# Antibody Fv variants against a YceI family protein

The site on this YceI family protein posed a mixed chemical problem. Its strands presented methionine, leucine and isoleucine side chains, while the adjoining loops offered hydroxyls, backbone polar groups and a lysine. A binder had to cover the nonpolar surface without leaving polar atoms buried and unpaired.

Target sequence: MQLKTKATVLGARHFNDVVDGTKHDFTKIHVVMPVSTNSGAEVGFNTQTINFGTAAEFEKLKNLPFPVEAELDIELTTKGMVCHGFKHIGKAELKVAA

Starting Fv: VH: EVQLVQSGAEVKKPGSSVKVSCKASGYTFFSGGISWVRQAPGQGLEWMGEIDPIYDHIYYAQKFQGRVTITADESTSTAYMELSSLRSEDTAVYYCARLDFEIMALAYWGQGTLVTVSS VL: NFMLTQPHSVSESPGKTVTISCTRSSGSIEDDGVQWYQQRPGSAPTTVIYRDDERPSGVPDRFSGSIDSSSNSASLTISGLKTEDEADYYCQSLDSSQNSWVFGGGTKLTVL

Computed backbone of the complex, before any changes:
Amino acid sequence: MQLKTKATVLGARHFNDVVDGTKHDFTKIHVVMPVSTNSGAEVGFNTQTINFGTAAEFEKLKNLPFPVEAELDIELTTKGMVCHGFKHIGKAELKVAA
Amino acid sequence: EVQLVQSGAEVKKPGSSVKVSCKASGYTFFSGGISWVRQAPGQGLEWMGEIDPIYDHIYYAQKFQGRVTITADESTSTAYMELSSLRSEDTAVYYCARLDFEIMALAYWGQGTLVTVSS
Amino acid sequence: NFMLTQPHSVSESPGKTVTISCTRSSGSIEDDGVQWYQQRPGSAPTTVIYRDDERPSGVPDRFSGSIDSSSNSASLTISGLKTEDEADYYCQSLDSSQNSWVFGGGTKLTVL
């Protein structure tokens, strides 16, 4: 299921190496999510780590002034969320709810 | 504990509309989507659409496009499904179900709302 | 734009093993994945398998799922059948081209 949404992105990481004979080649972005209020066990910010292409995509992100606001092209799959597009909008401001 | 509580059964005439509510409790309303699934008597499950409040996005099954309207009221943690131009074949139990984004499955289901369309 | 085809009914004795198939007519069932739902009479469905072969907390390990990419199908396998397993079972997959969830036609499991 594909959608376009604005989100706060806290950062990114990449990895490109072979581990135990398996190739790993990815970039991941850390996207702010709402905190669950139903358990009372969470406070602050929650995040979801979303795939954003191969490690090469990290070059698009590494110099951004994180945290940022971005428009993300997201695909919701049964095997996880994938980001296909990242458009930097501006700076993000993180506020704890008053 | 996650709970989805739906509005009560309804009897409708052909050509009218029905609006079913689904109140969510025991979880963050934004941590997943709400799907609507119907089941005609003796028949299988049929997905109608979904609202994902965190992404401010709504999906409709093509079969229902133009007849179904899905909305949510975040302040009351309630989702709504409205089906218009009702026909006798719209007689079904209507479920809301929580799409859990961690498992990408319908993890919690409401009790169902029977909608009967008869003349 | 695909269908998920399940057998209309299956039956087996307590303690035995049953397998319910789910065949996808077009696109890749392996790529889009499969969930399985159990619906007992008079009740709402519950999830028994997600992501092809994973079980939610509280679902016994006698429930298992698998994918056969060559036949573009999924299977739900229930071993050590109990009378409480008598229910309707639905597979579900994602139609990524239509941004839609698709259910199979359902399978009535009878435990004799």
């Amino acid at each position: 299921m594909q959608l376009k949404t604005k989100a706060t992105v806290l950062g990114a990481r990449h990895f490109n190496d072979v581990v135990d004979g398996t190739k790993h080649d990815f970039t991941k972005i850390h996207v702010v999510m709402p905190v669950s209020t139903n358990s009372g066990a969470e406070v602050g910010f929650n995040t979801q780590t979303i795939n954003f292409g191969t490690a090469a995509e990290f070059e698009k992100l590494k110099n951004l002034p994180f945290p940022v606001e971005a428009e993300l092209d997201i695909e919701l799959t049964t095997k996880g969320m994938v980001c296909h597009g990242f458009k930097h909008i501006g700076k993000a401001e993180l506020k704890v709810a008053a | 504990e996650v709970q989805l509580v739906q509005s009560g059964a309804e009897v409708k005439k052909p050509g009218s509309s029905v609006k079913v509510s689904c109140k969510a409790s025991g979880y963050t309303f934004f941590s997943g989507g709400i799907s609507w699934v119907r089941q005609a008597p003796g028949q299988g499950l049929e997905w109608m659409g979904e609202i994902d409040p965190i992404y401010d996005h709504i999906y409709y099954a093509q079969k229902f496009q133009g007849r179904v309207t899905i909305t949510a009221d975040e302040s009351t943690s309630t989702a709504y499904m409205e089906l218009s131009s009702l026909r006798s074949e719209d007689t079904a139990v209507y479920y809301c179900a929580r799409l859990d984004f961690e498992i990408m499955a319908l993890a919690y289901w409401g009790q169902g709302t029977l909608v009967t369309v008869s003349s | 734009n695909f269908m998920l085809t399940q057998p209309h009914s299956v039956s087996e004795s307590p303690g035995k093993t049953v397998t319910i198939s789910c065949t996808r007519s077009s696109g890749s069932i392996e790529d889009d994945g499969v969930q399985w739902y159990q619906q007992r009479p008079g009740s709402a469905p519950t999830t028994v398998i997600y992501r092809d072969d994973e079980r939610p907390s509280g679902v016994p390990d006698r429930f298992s799922g698998s994918i056969d990419s060559s036949s573009n199908s999924a299977s739900l396998t229930i071993s050590g059948l109990k009378t409480e397993d008598e229910a309707d079972y639905y597979c579900q997959s994602l139609d990524s081209s239509q941004n839609s969830w698709v259910f199979g036609g359902g399978t009535k499991l009878t435990v004799l």

All structures and outcomes here are model predictions, plausible but untested by experiment. Binder residues carry H: or L: for the heavy or light chain, target residues have no prefix, and numbering runs sequentially along each chain. Each design was made from, and compared with, the best one so far, called the incumbent.

## 1. H:G26N

The first design, H:G26N, neither raised nor lowered predicted affinity. Neither glycine nor asparagine at this CDR-H1 position held a steady contact with the target, and the starting Fv remained the incumbent.

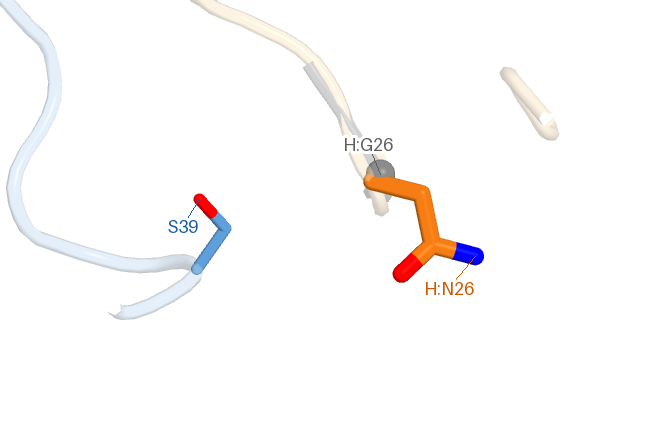
H:G26N is overlaid near target S39, with the old side chain in gray, the new one in orange and the target in blue. The close-ups each come from a single predicted structure, whose polar contacts are dashed; some don't hold up in repeat predictions, and the text doesn't count them.

## 2. L:N99L

With L:N99L, the Fv was expected to bind far less tightly. The CDR-L3 asparagine had rested against M1 and hydrogen-bonded to the Q2 backbone, whereas the leucine variant could not be placed reliably. Leucine is similar in size but has no amide, so the missing hydrogen bond was a likely cause.

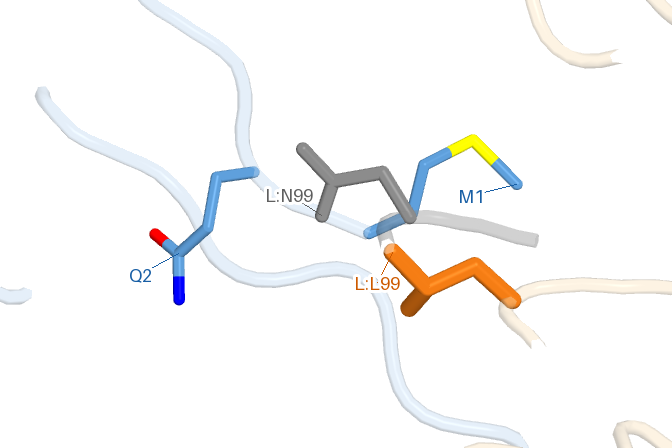
L:N99L is shown with target M1 and Q2.

## 3. H:T28N

The H:T28N variant's affinity was estimated to be far higher than the incumbent's, and the mutation was carried forward. In CDR-H1, threonine had simply leaned on S36. Asparagine hydrogen-bonded to that serine and to the backbone of P34 and S36, and lay against V35. Its amide, both donor and acceptor, appeared well matched to this loop.

Nearby, the H:F29 backbone gained a hydrogen bond to S36, and H:F30 reached M33 and V35. These gains apparently outweighed losses in CDR-H2, where H:I54 left P34, H:Y55 left L76, and H:Y59 lost its bond to the Q2 backbone.

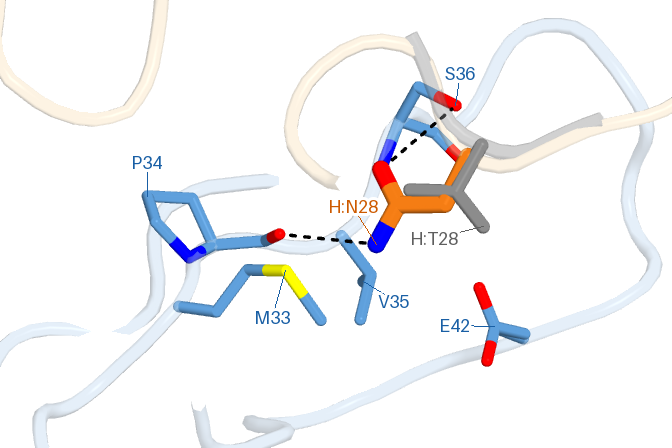
H:T28N is overlaid beside target M33, P34, V35, S36 and E42.

## 4. H:F30R

The modelled effect of H:F30R was strongly unfavorable for binding. The CDR-H1 phenylalanine had covered M33 through S36, but arginine found no lasting partner. H:N28 also lost V35 and its bonds to the target backbone, suggesting that the ring helped seat its neighbor. Renewed contacts of H:I54 with P34 and H:Y55 with L76 did not compensate.

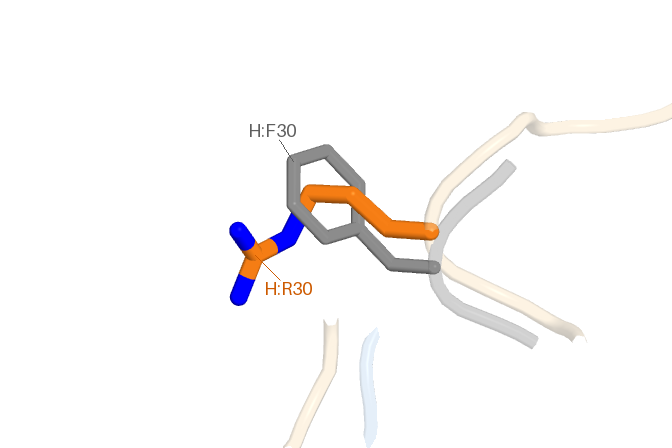
H:F30R is overlaid with no target residue close enough to draw.

## 5. L:E30D

Next came L:E30D, which lowered predicted affinity. The glutamate had hydrogen-bonded to K79 through its backbone, while aspartate held no stable contact. Bonds from L:D32 and L:R51 to T78 disappeared, as did the H:I54 contact with Q48, although the L:G33 backbone gained a bond to T78. Since charge was conserved, the shorter side chain may have shifted CDR-L1.

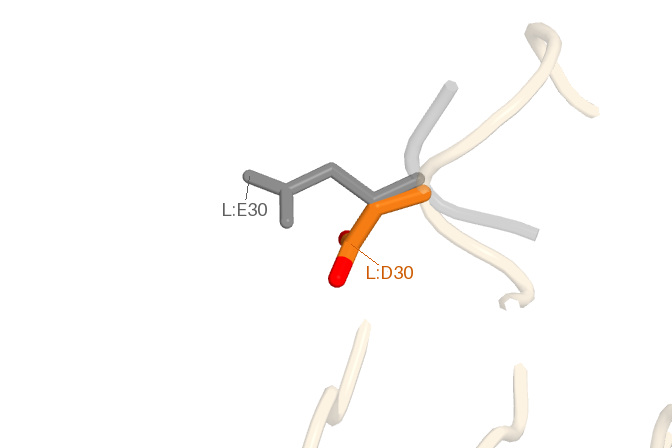
L:E30D is shown with no target residue within drawing range.

## 6. L:N99E

With L:N99E, binding was expected to be much weaker. The model found no dependable arrangement to replace asparagine's contacts with M1 and Q2. Glutamate is polar but, like leucine, lacks a side-chain hydrogen-bond donor, which may explain both results.

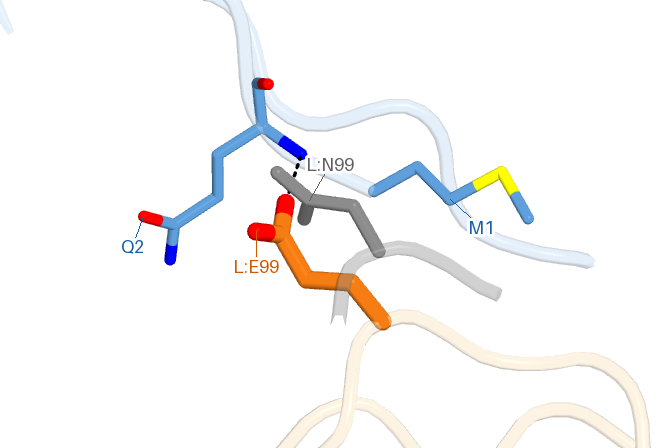
L:N99E appears beside target M1 and Q2.

## 7. L:D32Y

The L:D32Y variant's affinity was estimated to be lower than the incumbent's. The CDR-L1 aspartate had bonded to T78 through its backbone, whereas tyrosine only grazed that residue. K79 also lost its contact with L:R51 and its salt bridge with L:D52, so the bulky ring probably disturbed the fit around this target loop.

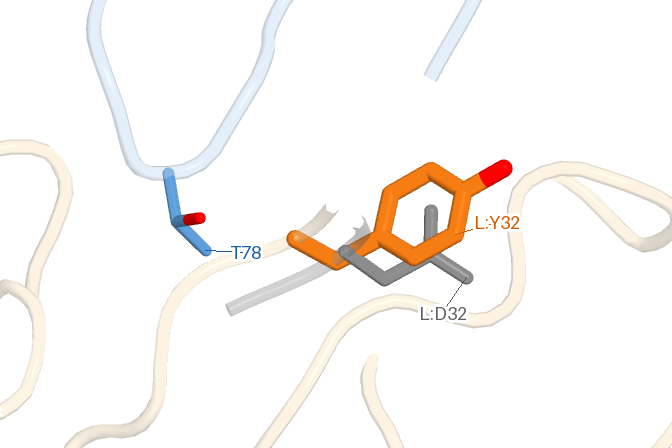
L:D32Y is shown with target T78.

## 8. H:F30S

For H:F30S, the computed effect on binding was highly unfavorable. Serine kept none of the ring's contacts with M33 through S36, and H:N28 again lost V35 and its bonds to the target backbone. Gains elsewhere, at L76 and Q2, fell short. The similar cost of a small polar residue and a long charged one pointed to loss of the aromatic surface.

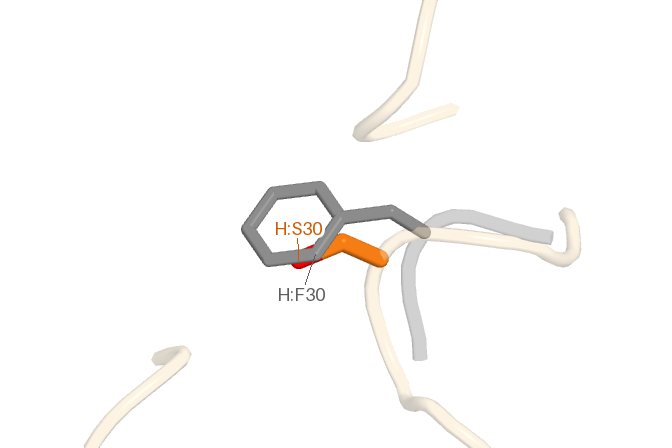
H:F30S is overlaid without target residues, none being near enough to draw.

## 9. L:G33L

In the case of L:G33L, predicted affinity fell sharply. This CDR-L1 glycine had only brushed T78, yet with leucine the binding geometry became uncertain. There may have been no room for a side chain, or the loop may have needed glycine's backbone freedom.

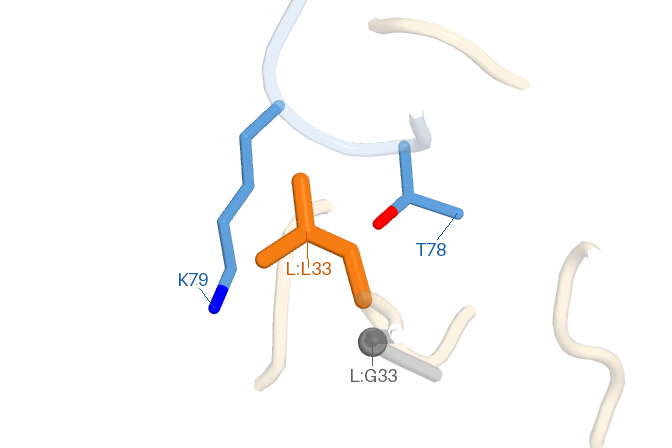
L:G33L is laid onto the earlier pose, beside target T78 and K79.

## 10. H:E50M

With H:E50M, the Fv was expected to bind far more weakly. The CDR-H2 glutamate had made only marginal contact with M1, and the methionine variant yielded no trustworthy pose. Direct contacts did not explain so large a loss.

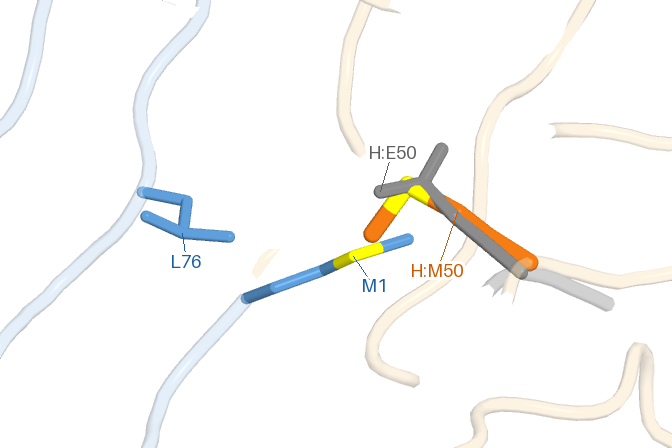
H:E50M is shown with target M1 and L76.

## 11. H:Y55F

The H:Y55F variant's affinity was estimated to be higher, and it became the incumbent. The CDR-H2 tyrosine had touched L3, T5 and I74. Phenylalanine settled among L3, I50, I74 and M81, with its backbone hydrogen-bonded to T5. Removing the hydroxyl probably let the ring fit this nonpolar patch without the cost of burying a polar group. H:Y59 also regained its bond to the Q2 backbone, while H:F101 lost contact with L76.

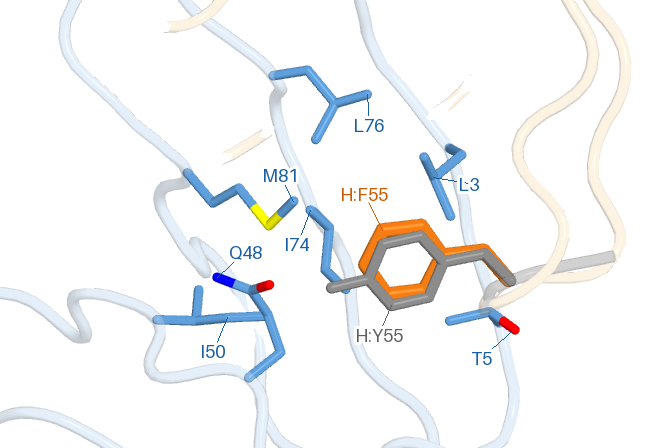
H:Y55F appears among target L3, T5, Q48, I50, I74, L76 and M81.

## 12. H:F55L

The predicted effect of H:F55L was strongly unfavorable for binding. Leucine kept L3, M81 and the backbone bond to T5, and added L76, but no longer reached I50 or I74. Hydrogen bonds from H:F29 to S36 and H:Y59 to Q2 were also lost. Hydrophobicity alone seemed insufficient without the ring's reach and flat shape.

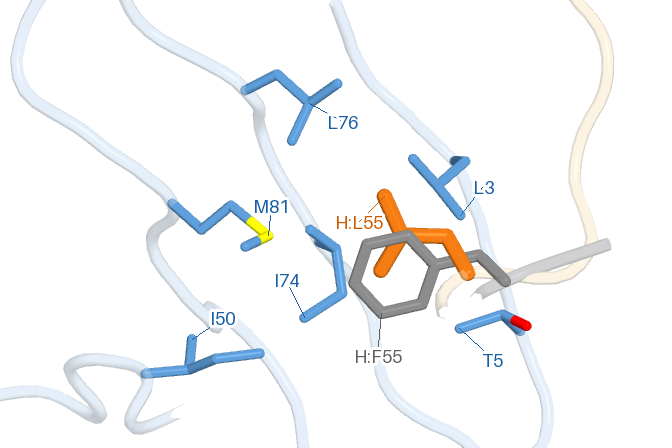
H:F55L appears among target L3, T5, I50, I74, L76 and M81.

## 13. H:D52V

H:D52V raised predicted affinity relative to the incumbent and was kept alongside H:T28N and H:Y55F. Both aspartate and valine at this CDR-H2 position only skimmed L76, so contacts did not account for the gain. One possibility was that valine avoided the cost of stripping water from a carboxylate beside a nonpolar surface.

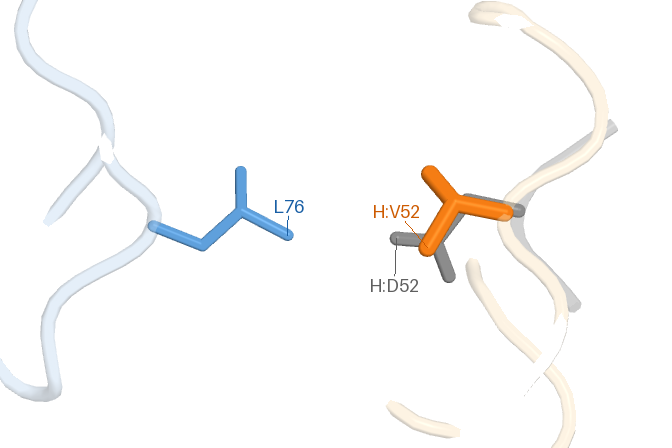
H:D52V is shown with target L76.

## 14. H:F30R

With H:F30R, now made in the updated incumbent, the Fv was expected to bind less tightly, though the penalty was smaller than in design 4. Arginine retained M33 and P34 but lost S36, and H:N28 lost its bond to the S36 backbone. Its aliphatic stem may have partly stood in for the ring.

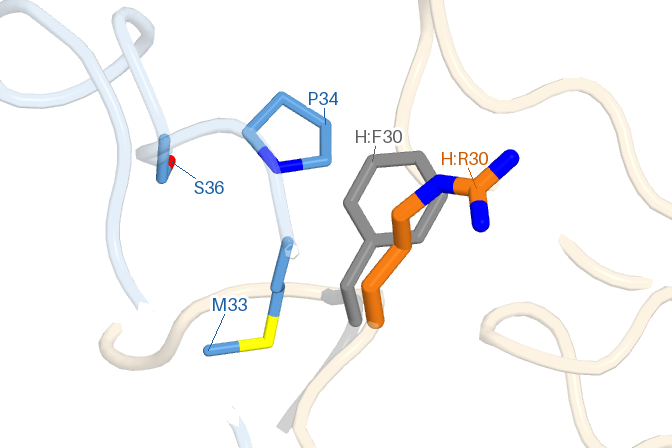
H:F30R appears beside target M33, P34 and S36.

## 15. H:Y27Q

The H:Y27Q variant's affinity was estimated to be close to that of the incumbent, which stayed in place. The CDR-H1 tyrosine had no persistent contact, and glutamine scarcely reached S36. H:N28 lost its bond to the S36 backbone here too, suggesting that this loss alone had not caused the penalty in design 14.

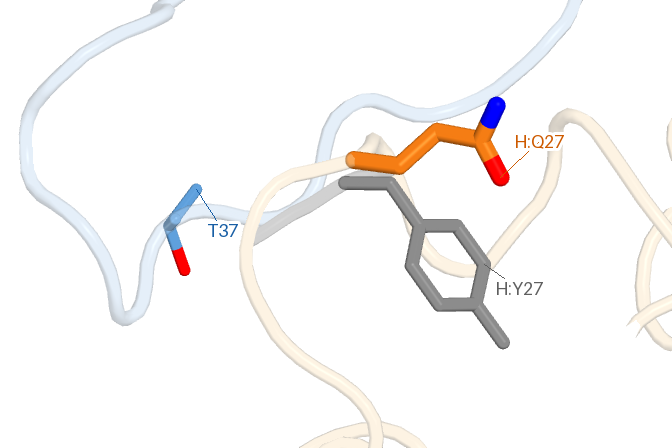
H:Y27Q is shown near target T37.

## 16. H:F30Y

The modelled effect of H:F30Y was neutral for binding, and it was not retained. Tyrosine covered M33, P34 and S36 just as phenylalanine had. The ring appeared to be what mattered, and a hydroxyl was tolerated here better than at H:55.

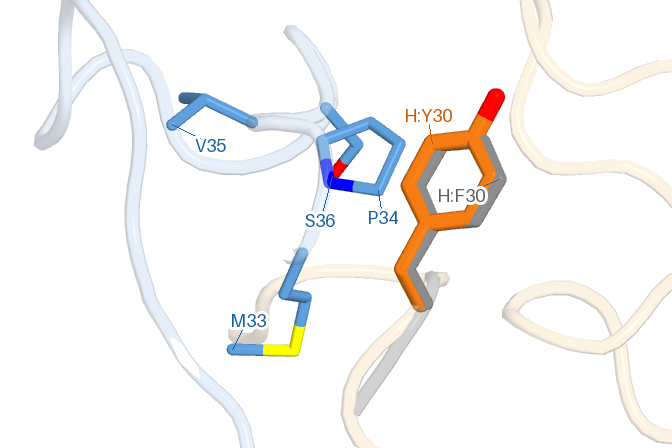
H:F30Y appears beside target M33, P34, V35 and S36.

## 17. L:R51S

L:R51S left predicted affinity about where it was, and the incumbent stood. Like arginine, serine at this CDR-L2 position hydrogen-bonded to the T78 backbone and lay against K79. Neither arginine's length nor its charge seemed necessary.

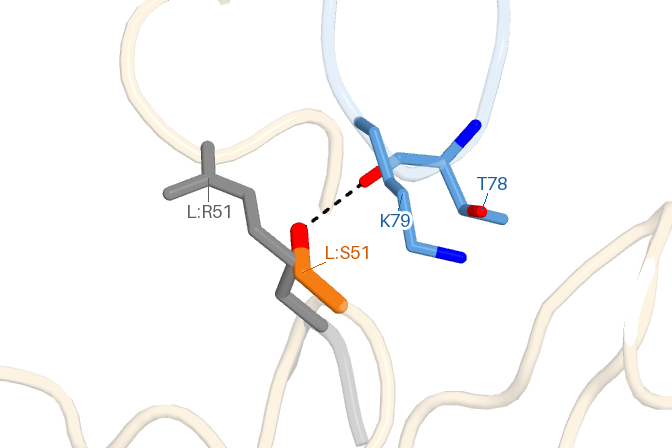
L:R51S is shown with target T78 and K79.

## 18. H:Y27R

With H:Y27R, the Fv was expected to bind about as tightly, and the mutation was not kept. Neither residue engaged the target steadily. Together with the glutamine result, this suggested a tolerant position at the edge of the interface.

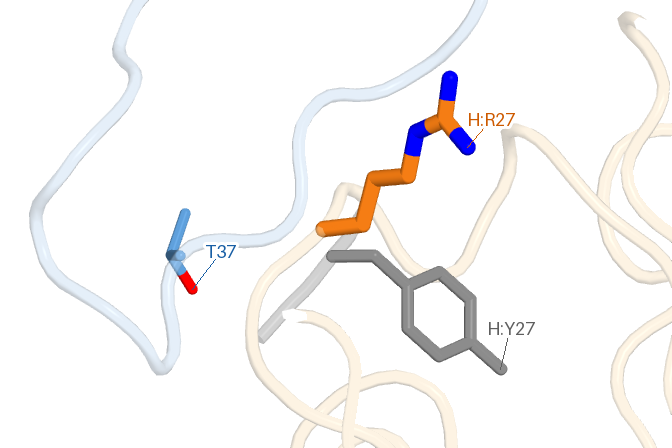
H:Y27R is shown near target T37.

## The best design and what the target favored

The best design came from step 13 and combined H:T28N, H:Y55F and H:D52V. It was predicted to bind far better than the starting Fv, with a confidently modelled interface.

Final Fv: VH: EVQLVQSGAEVKKPGSSVKVSCKASGYNFFSGGISWVRQAPGQGLEWMGEIVPIFDHIYYAQKFQGRVTITADESTSTAYMELSSLRSEDTAVYYCARLDFEIMALAYWGQGTLVTVSS VL: NFMLTQPHSVSESPGKTVTISCTRSSGSIEDDGVQWYQQRPGSAPTTVIYRDDERPSGVPDRFSGSIDSSSNSASLTISGLKTEDEADYYCQSLDSSQNSWVFGGGTKLTVL

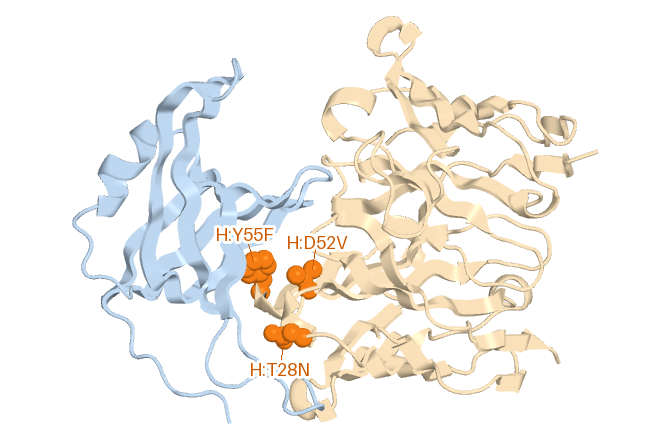
The final complex is shown with the target in pale blue, the binder in pale orange and the side chains that differ from the start as orange spheres.

Along target M33 to S36, the predictions favored a hydrogen-bonding asparagine at H:28, supported by phenylalanine or tyrosine at H:30. Against L3, I50, I74 and M81, they favored phenylalanine at H:55, with valine preferred to aspartate nearby at H:52. At the target's N-terminus they favored the amide of L:N99 and, for less clear reasons, the glutamate at H:50. Around T78 and K79, they favored keeping L:E30, L:D32 and L:G33, probably to preserve the CDR-L1 backbone geometry. H:Y59, H:F101, H:M104 and L:W101 also lined the interface, but were never varied.

The predictions argued against arginine or serine at H:30, tyrosine or leucine at H:55, leucine or glutamate at L:99, methionine at H:50, a shorter acid at L:30, and added bulk at L:32 or L:33. H:27 and L:51 tolerated the replacements tried, without predicted gain. Overall, the model favored amides facing the target's backbone and aromatic rings on its nonpolar surfaces.